Nanobody substitutions against a DUF6292 domain-containing protein

The target is a DUF6292 domain-containing protein from Pseudonocardiaceae.

Target sequence: MEHPEPDARTLERGLAEYVRAVAAAVGVPVESTTVEISDTATAYLGLPRRWLDRPDHDVMLVWSEQRGWSLAVETDPADDPVVIARQGGGDLVPPPGTVARFVADAVAGHHTGQESAGPAPLGTRRSLADRLEPYLHHSQ

Starting nanobody, numbered sequentially rather than by an antibody scheme: QVQLVESGGGLVQAGGSLRLSCAASGSTSIFLQGGWYRQAPGKQRELVAAITLLGRTAYADSVKGRFTLSRDNAKNTVYLQMNSLKPEDTAVYYCNVKDFGDYWGQGTQVTVSS

A model of the two together, with the target as the first chain:
């Protein structure tokens, strides 16, 4: 079967639509989202500080094709950032509702244990493109 | 493994400008913070400028108003625009990137002649 490699533009559109769906499920405006395609695919969403009782620090939900979703706190630029929790499991592109539950659990204080990094990433851009394809169907 | 490629250093006359670049590459390209430190002979390494993923910046008092840090996330690159350079800015400038790990460039020499 001949299957052309997805171009970066199509991959970026799919990721953007996936991240928009995640933003909606999590309950943050799409304006707080960013996606980027370079050597790796990455994304982030800004979260309200009050959700994690962090009045002095910005809170964000970060994704990469190598590590999946993580919850992080921006500290002073001169200091190290802090990773609060990593979304586990083997699904690098979980349903938006699964990501929303991960965030809700952290907000409710269920992130008190150290969470290990999940299994290894999907490994190919083709696999990522396949997981993102459903999101291309309903772009608005 | 993140790899940092620095460029833009060199010799410049006092009052001149240089633009340093630090491109991050490797299996993880998103970074939570990026910045520049410098070390002059006989001195400790000091922060020059840092920028977070969300664009917040910090600058050493000695460079405020003269240096501007920016990032281009699409290119995984952090830039330091250095204007109104002074001989006391002479140092080795090191790129630093924080991405669940702490990564440093090899350093680039900036020499400001009077």
């Amino acid at each position: 079967m001949e299957h052309p490699e997805p171009d970066a533009r199509t991959l970026e559109r799919g990721l953007a639509e996936y991240v928009r769906a995640v933003a909606a499920a999590v309950g943050v405006p799409v304006e707080s989202t960013t996606v980027e395609i370079s050597d790796t695919a990455t994304a982030y969403l800004g979260l309200p500080r009050r959700w994690l009782d962090r009045p002095d620090h910005d809170v964000m939900l970060v994704w990469s094709e190598q590590r999946g979703w993580s919850l992080a706190v921006e500290t002073d630029p001169a200091d190290d950032p802090v990773v609060i929790a990593r979304q586990g499991g083997g699904d690098l592109v979980p349903p938006p509702g699964t990501v929303a539950r991960f965030v809700a659990d952290a907000v409710a204080g269920h992130h008190t244990g150290q969470e290990s990094a999940g299994p290894a990433p999907l490994g190919t851009r083709r696999s990522l493109a396949d997981r993102l394809e459903p999101y291309l169907h309903h772009s608005q | 493994q993140v790899q940092l490629v620095e460029s833009g250093g060199g010799l410049v006359q006092a009052g001149g400008s240089l633009r340093l670049s630090c491109a991050a590459s490797g299996s993880t390209s998103i970074f939570l913070q990026g910045g520049w430190y410098r070390q002059a002979p006989g001195k400790q390494r000091e922060l020059v400028a840092a920028i977070t993923l969300l664009g917040r910046t910090a600058y050493a008092d000695s460079v405020k108003g003269r240096f501007t840090l920016s990032r281009d996330n699409a290119k995984n690159t952090v830039y330091l625009q250095m204007n109104s350079l002074k001989p006391e800015d002479t140092a080795v400038y090191y790129c630093n990137v924080k991405d669940f790990g702490d990564y440093w460039g090899q350093g680039t020499q900036v020499t400001v002649s009077s």

All structures and binding outcomes here come from computation, not from measurement.

1. How does G26Y+L53M+L54V compare in affinity with the parent sequence, meaning the best design so far? Prediction: It falls short. In the parent, binder Leu53 and Leu54 lie against target Tyr44 and Met60 and hydrogen-bond through their backbones to target Glu74, while binder Gly26 only grazes the surface. The mutant cannot be placed reliably. A disturbed hydrophobic patch is plausible, but no substitution can be singled out.

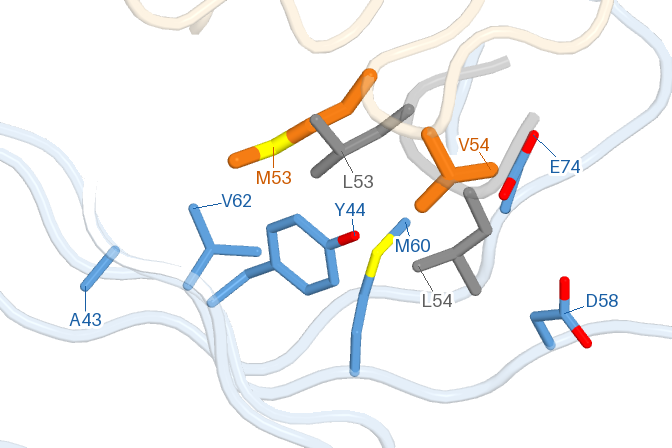
L53M and L54V appear near target Tyr44, Met60 and Glu74, with old side chains gray, new ones orange and target residues blue. Throughout, dashed lines are the polar contacts of just the one model drawn; the discussion ignores those that don't recur across predictions.

2. How does G26A+A50V+R56K alter the interaction with the target? Prediction: The interaction is diminished. Binder Ala50 and Arg56, both in CDR2, rest on target Pro77 in the parent, and the mutant's position is uncertain. Valine may crowd the proline, or lysine may replace arginine poorly, though the peripheral G26A could also contribute.

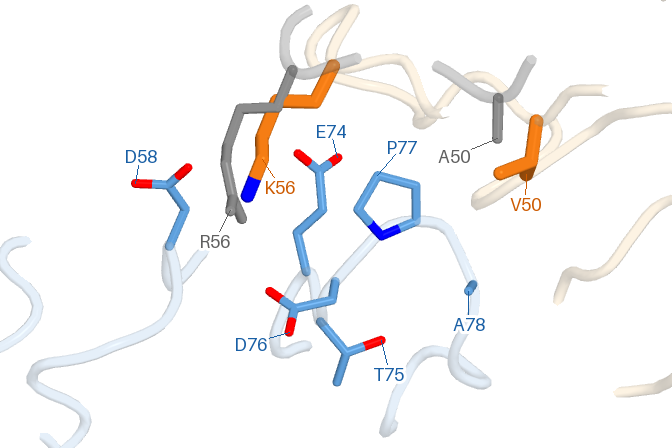
A50V and R56K are shown with target Glu74, Asp76 and Pro77.

3. What is the binding consequence of S27T+L53I? Prediction: Negligible. The parent sequence stays. Binder Ile53 keeps target Met60 and trades Tyr44 for Val62, losing the backbone hydrogen bond to target Glu74, while binder Arg56 gains a salt bridge to that glutamate. Binder Thr27 remains at the margin. The gains and losses may roughly cancel.

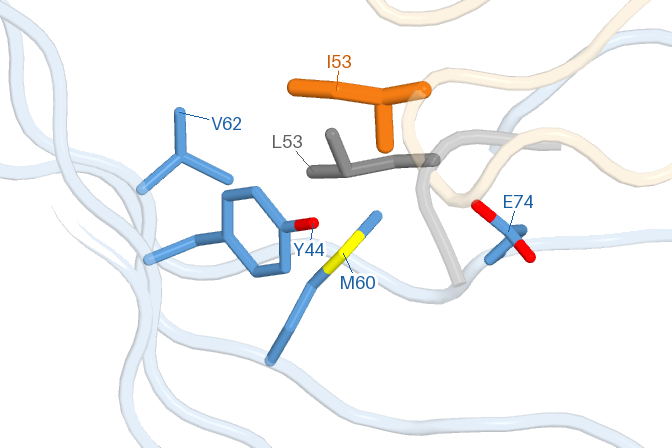
L53I is shown among target Tyr44, Met60, Val62 and Glu74.

4. True or false: T28S+T52F strengthens binding? Prediction: False; binding gets much weaker. Binder Thr52 hydrogen-bonds to target Glu74 and fits against Pro77, whereas binder Thr28 hardly reaches the target. No dependable complex emerges for the mutant. Phenylalanine is bulky and has no hydroxyl, making T52F the likelier cause.

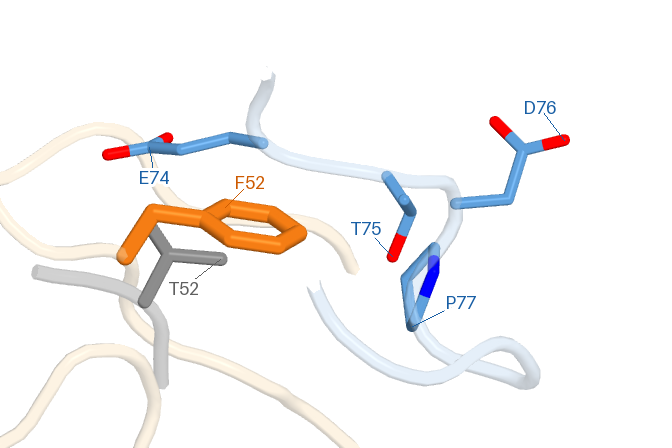
T52F appears beside target Glu74 through Pro77.

5. How does the affinity of I30L+R56T compare with the parent's? Prediction: It falls far short. In the parent, binder Ile30 in CDR1 meets target Thr42, and binder Arg56 meets target Pro77. The mutant has no trustworthy placement. Leucine branches differently from isoleucine, and threonine lacks arginine's reach and charge, so either could be responsible.

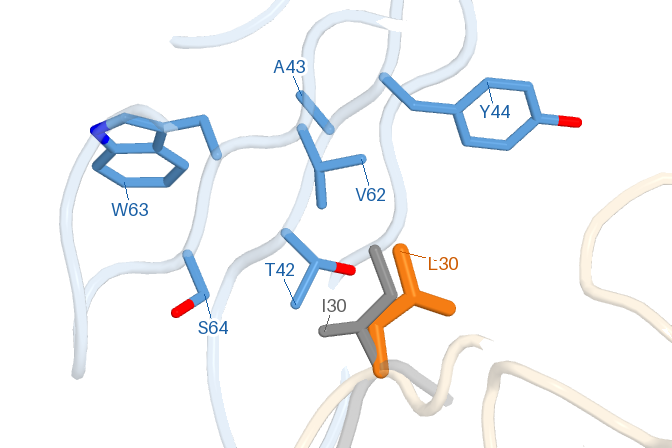
I30L is drawn with target Thr42, Tyr44 and Val62.

6. What does F31I do to the interaction? Prediction: The interaction is enhanced, and this mutant becomes the parent sequence. Neither phenylalanine nor the smaller isoleucine at this CDR1 position touches the target consistently, so the contacts do not explain the gain.

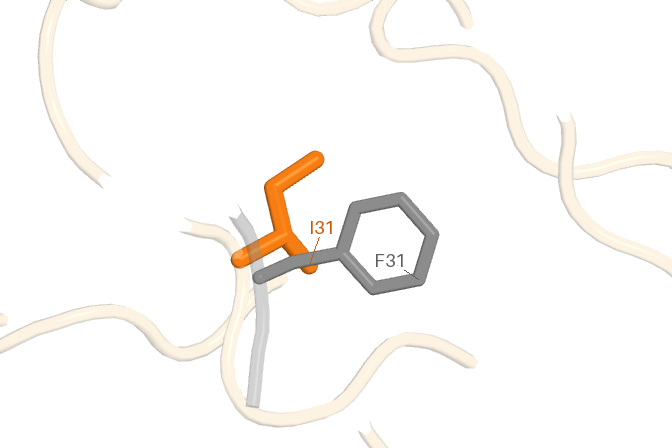
F31I is shown with no target residue close enough to draw.

7. What verdict describes the effect of I30S on binding? Prediction: Decline. The drop is large, and the binder no longer settles into a clear position. Serine replaces the side chain that lies on target Thr42 with a small polar one, suggesting that this strand needs hydrophobic cover.

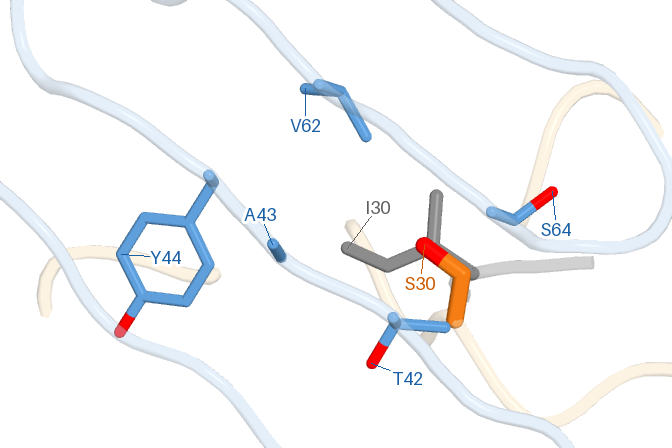
I30S appears near target Thr42, Tyr44 and Val62.

8. True or false: S29G+F100Y strengthens binding? Prediction: True, binding improves, and both substitutions are kept. In CDR3, binder Tyr100 preserves the ring's contacts with target Arg67, Ser70, Val83 and Arg86 and adds a hydrogen bond to Ser70. Binder Gly29 stays peripheral, but its neighbour Ile30 now reaches target Val62. The new hydroxyl, a more flexible CDR1, or both may help.

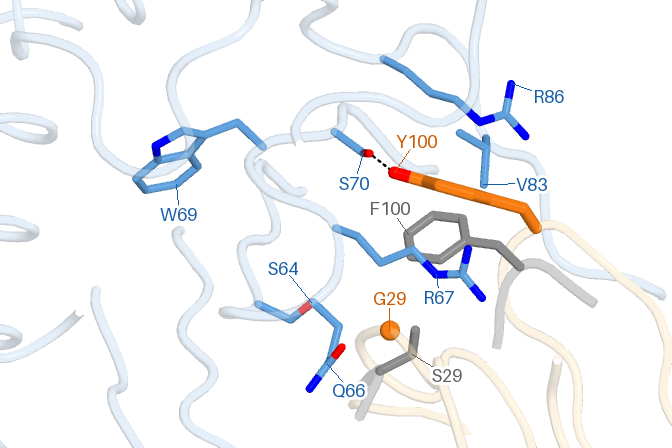
S29G and F100Y are shown with target Ser64, Arg67, Ser70 and Val83.

9. Where does L32F+D99G+Y103L stand against the parent in affinity? Prediction: It ranks far below. In the parent, binder Leu32 contacts target Ala72 and Pro81, binder Asp99 forms a salt bridge with target Arg67, and binder Tyr103 brushes that arginine. The mutant's arrangement is unresolved. Glycine cannot make the salt bridge and phenylalanine may be too large, but their effects cannot be separated.

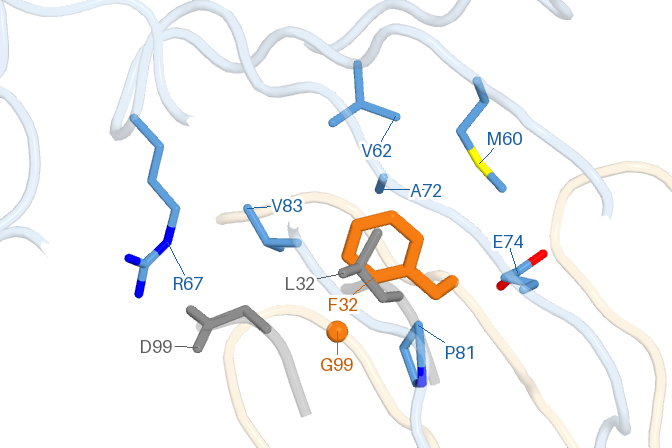
L32F and D99G appear with target Arg67, Ala72 and Pro81.

10. How does Q33N+G34A change the interaction? Prediction: It is strengthened, and the pair is carried forward. Binder Gln33 hydrogen-bonds to the backbone of target Pro77 and Asp79; Asn33 keeps both and adds the backbone of Asp76. The shorter amide seems to suit this loop. Binder Ala34, like the glycine before it, makes no lasting contact, although it could help indirectly.

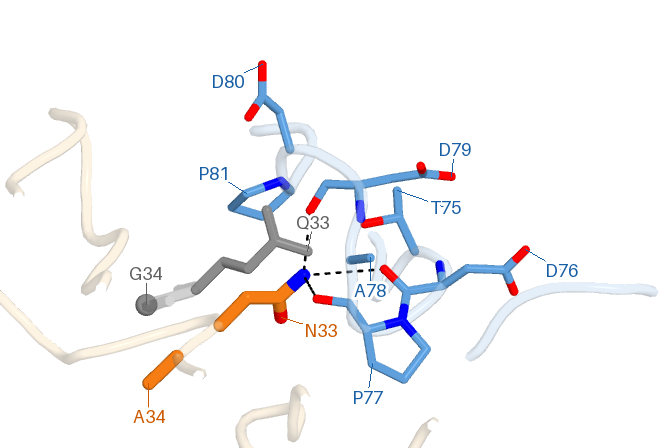
Q33N and G34A are drawn beside target Thr75 through Pro81.

11. What does T28I+G101D+D102S mean for binding? Prediction: Improvement. All three join the parent sequence. Binder Ser102 removes a negative charge close to target Asp80, and binder Lys98 gains hydrogen bonds to the backbone of target Ala78 and Asp79. Binder Ile28 and Asp101 only skim the target. Relief of repulsion is a reasonable explanation, though it is not tested alone.

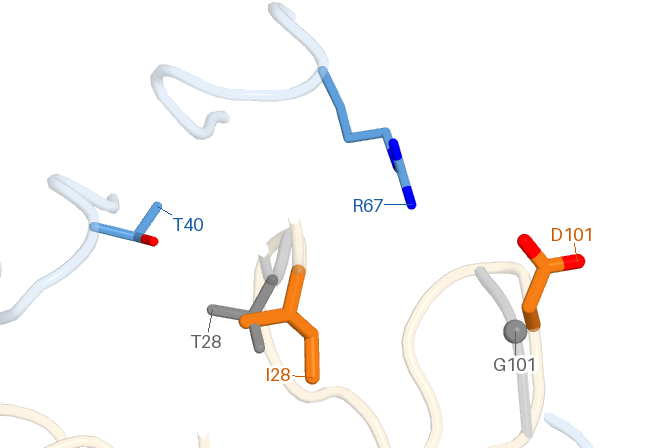
T28I and G101D are shown with target Thr40 and Arg67.

12. True or false: L53M strengthens binding? Prediction: False; binding gets weaker. Binder Met53 touches target Tyr44 and Met60 just as leucine does, but binder Ile30 loses its contact with that tyrosine. Since isoleucine is tolerated in mutant 3, this patch may prefer a branched side chain to a long, flexible one.

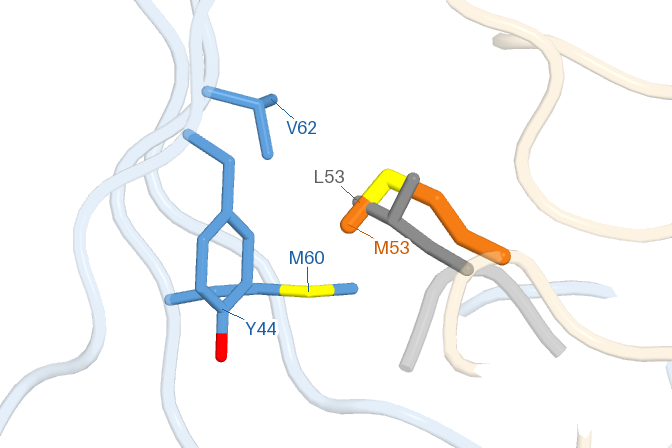
L53M appears against target Tyr44, Met60 and Val62.

13. How does L54D+Y100D compare with the parent in affinity? Prediction: It falls short. Binder Asp54 gives up leucine's packing against target Tyr44 and Met60 and brings a negative charge near target Asp58 and Glu74. Binder Asp100 gains salt bridges to target Arg67 and Arg86 but loses the hydrogen bond to Ser70. The new charge pairs apparently do not offset the repulsion and lost contacts.

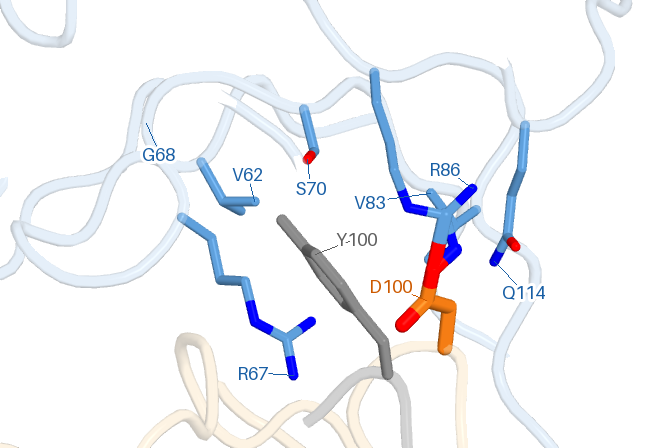
Y100D is shown among target Arg67, Ser70, Val83 and Arg86.

14. How does T52H alter the interaction? Prediction: It is greatly diminished. Binder His52 still touches target Glu74 and Pro77 and also reaches Met60, but threonine's hydrogen bond to Glu74 disappears. Binder Leu54 loses both its packing and its backbone bond to the same glutamate. Together with mutant 4, this suggests that a ring here disrupts the fit of CDR2.

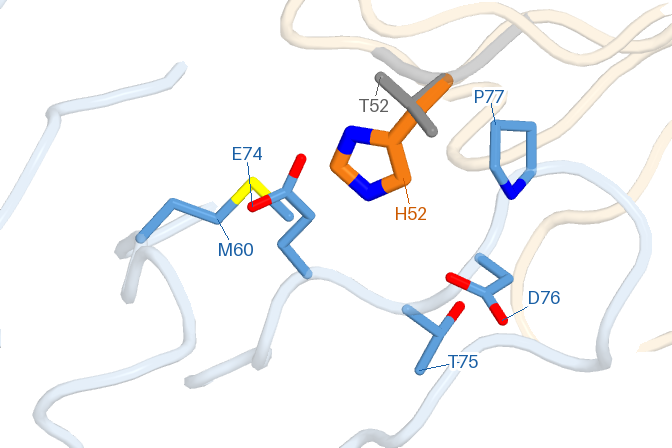
T52H is drawn with target Met60, Glu74 and Pro77.

15. Which verdict sums up binding after I30V+N33T? Prediction: Decline. The shorter binder Val30 keeps target Thr42 and Val62 but misses Tyr44. Binder Thr33 loses asparagine's hydrogen bonds to target Thr75 and the loop backbone beyond it, and binder Lys98 loses its backbone partners there too. Either substitution could account for the drop.

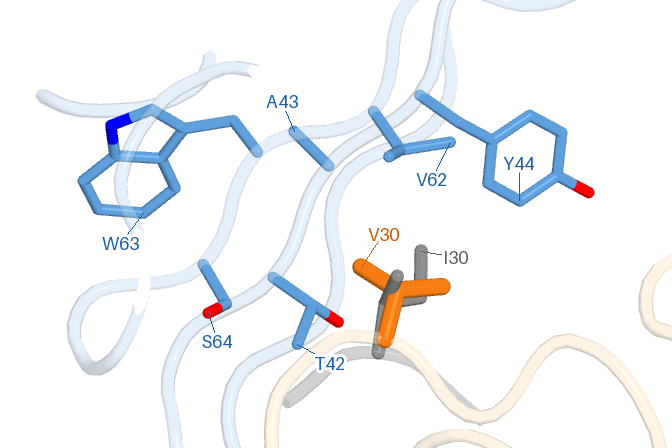
I30V appears beside target Thr42, Tyr44 and Val62.

16. True or false: L53A+K98G strengthens binding? Prediction: False; binding weakens sharply. In the parent, binder Leu53 covers target Tyr44 and Met60, while binder Lys98 pairs with target Asp80, bonds to the adjacent backbone and leans on Pro81. The mutant yields no convincing complex, probably because trimming these side chains removes support at two sites.

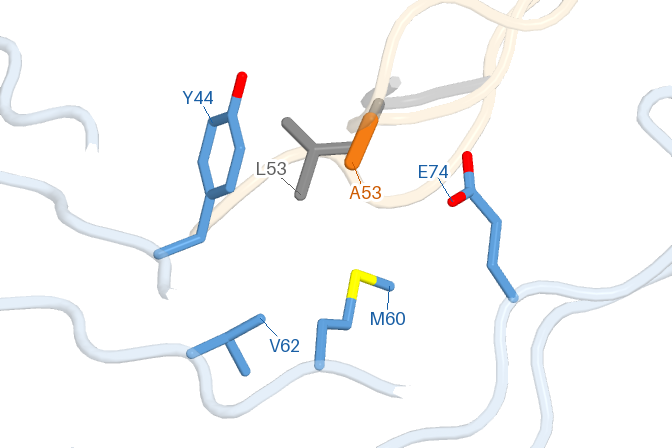
L53A is shown near target Tyr44, Met60 and Val62.

17. How does the affinity of G26S+I28T compare with the parent's? Prediction: It is lower. Binder Ser26 gains contact with target Asp39 and a backbone hydrogen bond to target Gln66, which glycine only grazes. Binder residue 28, threonine again, stays at the edge by target Thr40 and Gln66. These contacts do not explain the loss.

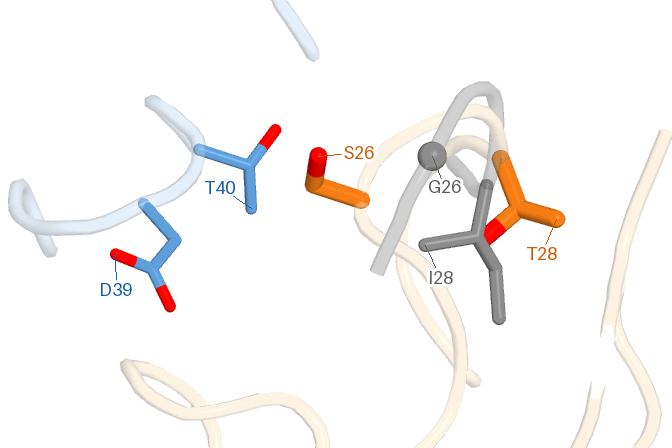
G26S and I28T appear with target Asp39 and Thr40.

The best design overall is mutant 11, which carries T28I+S29G+F31I+Q33N+G34A+F100Y+G101D+D102S. It is predicted to bind far better than the starting nanobody, with a confidently modelled interface.

Final sequence: QVQLVESGGGLVQAGGSLRLSCAASGSIGIILNAGWYRQAPGKQRELVAAITLLGRTAYADSVKGRFTLSRDNAKNTVYLQMNSLKPEDTAVYYCNVKDYDSYWGQGTQVTVSS

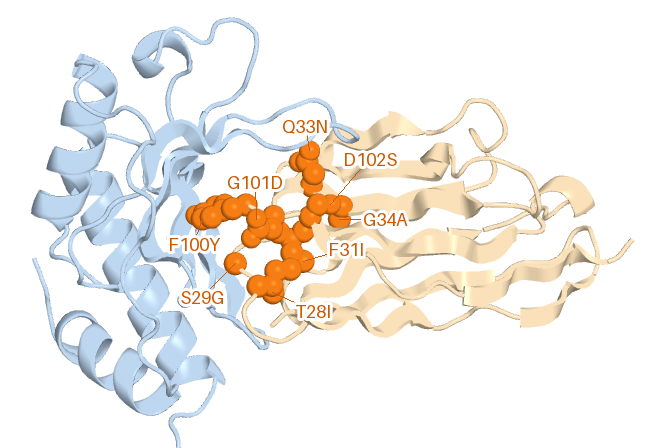
The final complex shows the target in pale blue and the binder in pale orange, with side chains that differ from the start as orange spheres.

What does this target want from a binder? The predictions favor branched hydrophobic side chains, binder Ile30, Leu53 and Leu54, over the strand surface formed by target Thr42, Tyr44, Met60 and Val62. Along target Glu74 to Pro81, they favor compact hydrogen-bonding residues, binder Thr52 and Asn33, and positive partners for the acidic side chains, binder Arg56 and Lys98. Around target Arg67 and Ser70, binder Asp99 supplies a salt bridge and binder Tyr100 a ring with a hydroxyl. Isoleucine is also preferred to phenylalanine at binder position 31, without a clear contact to explain it.

Single substitutions in the binder argue against serine at 30, histidine at 52 and methionine at 53. With less certainty, combined ones argue against negative charge at 54 or 102, close to the target's own acidic residues, and against stripping the side chains from 53, 98 or 99.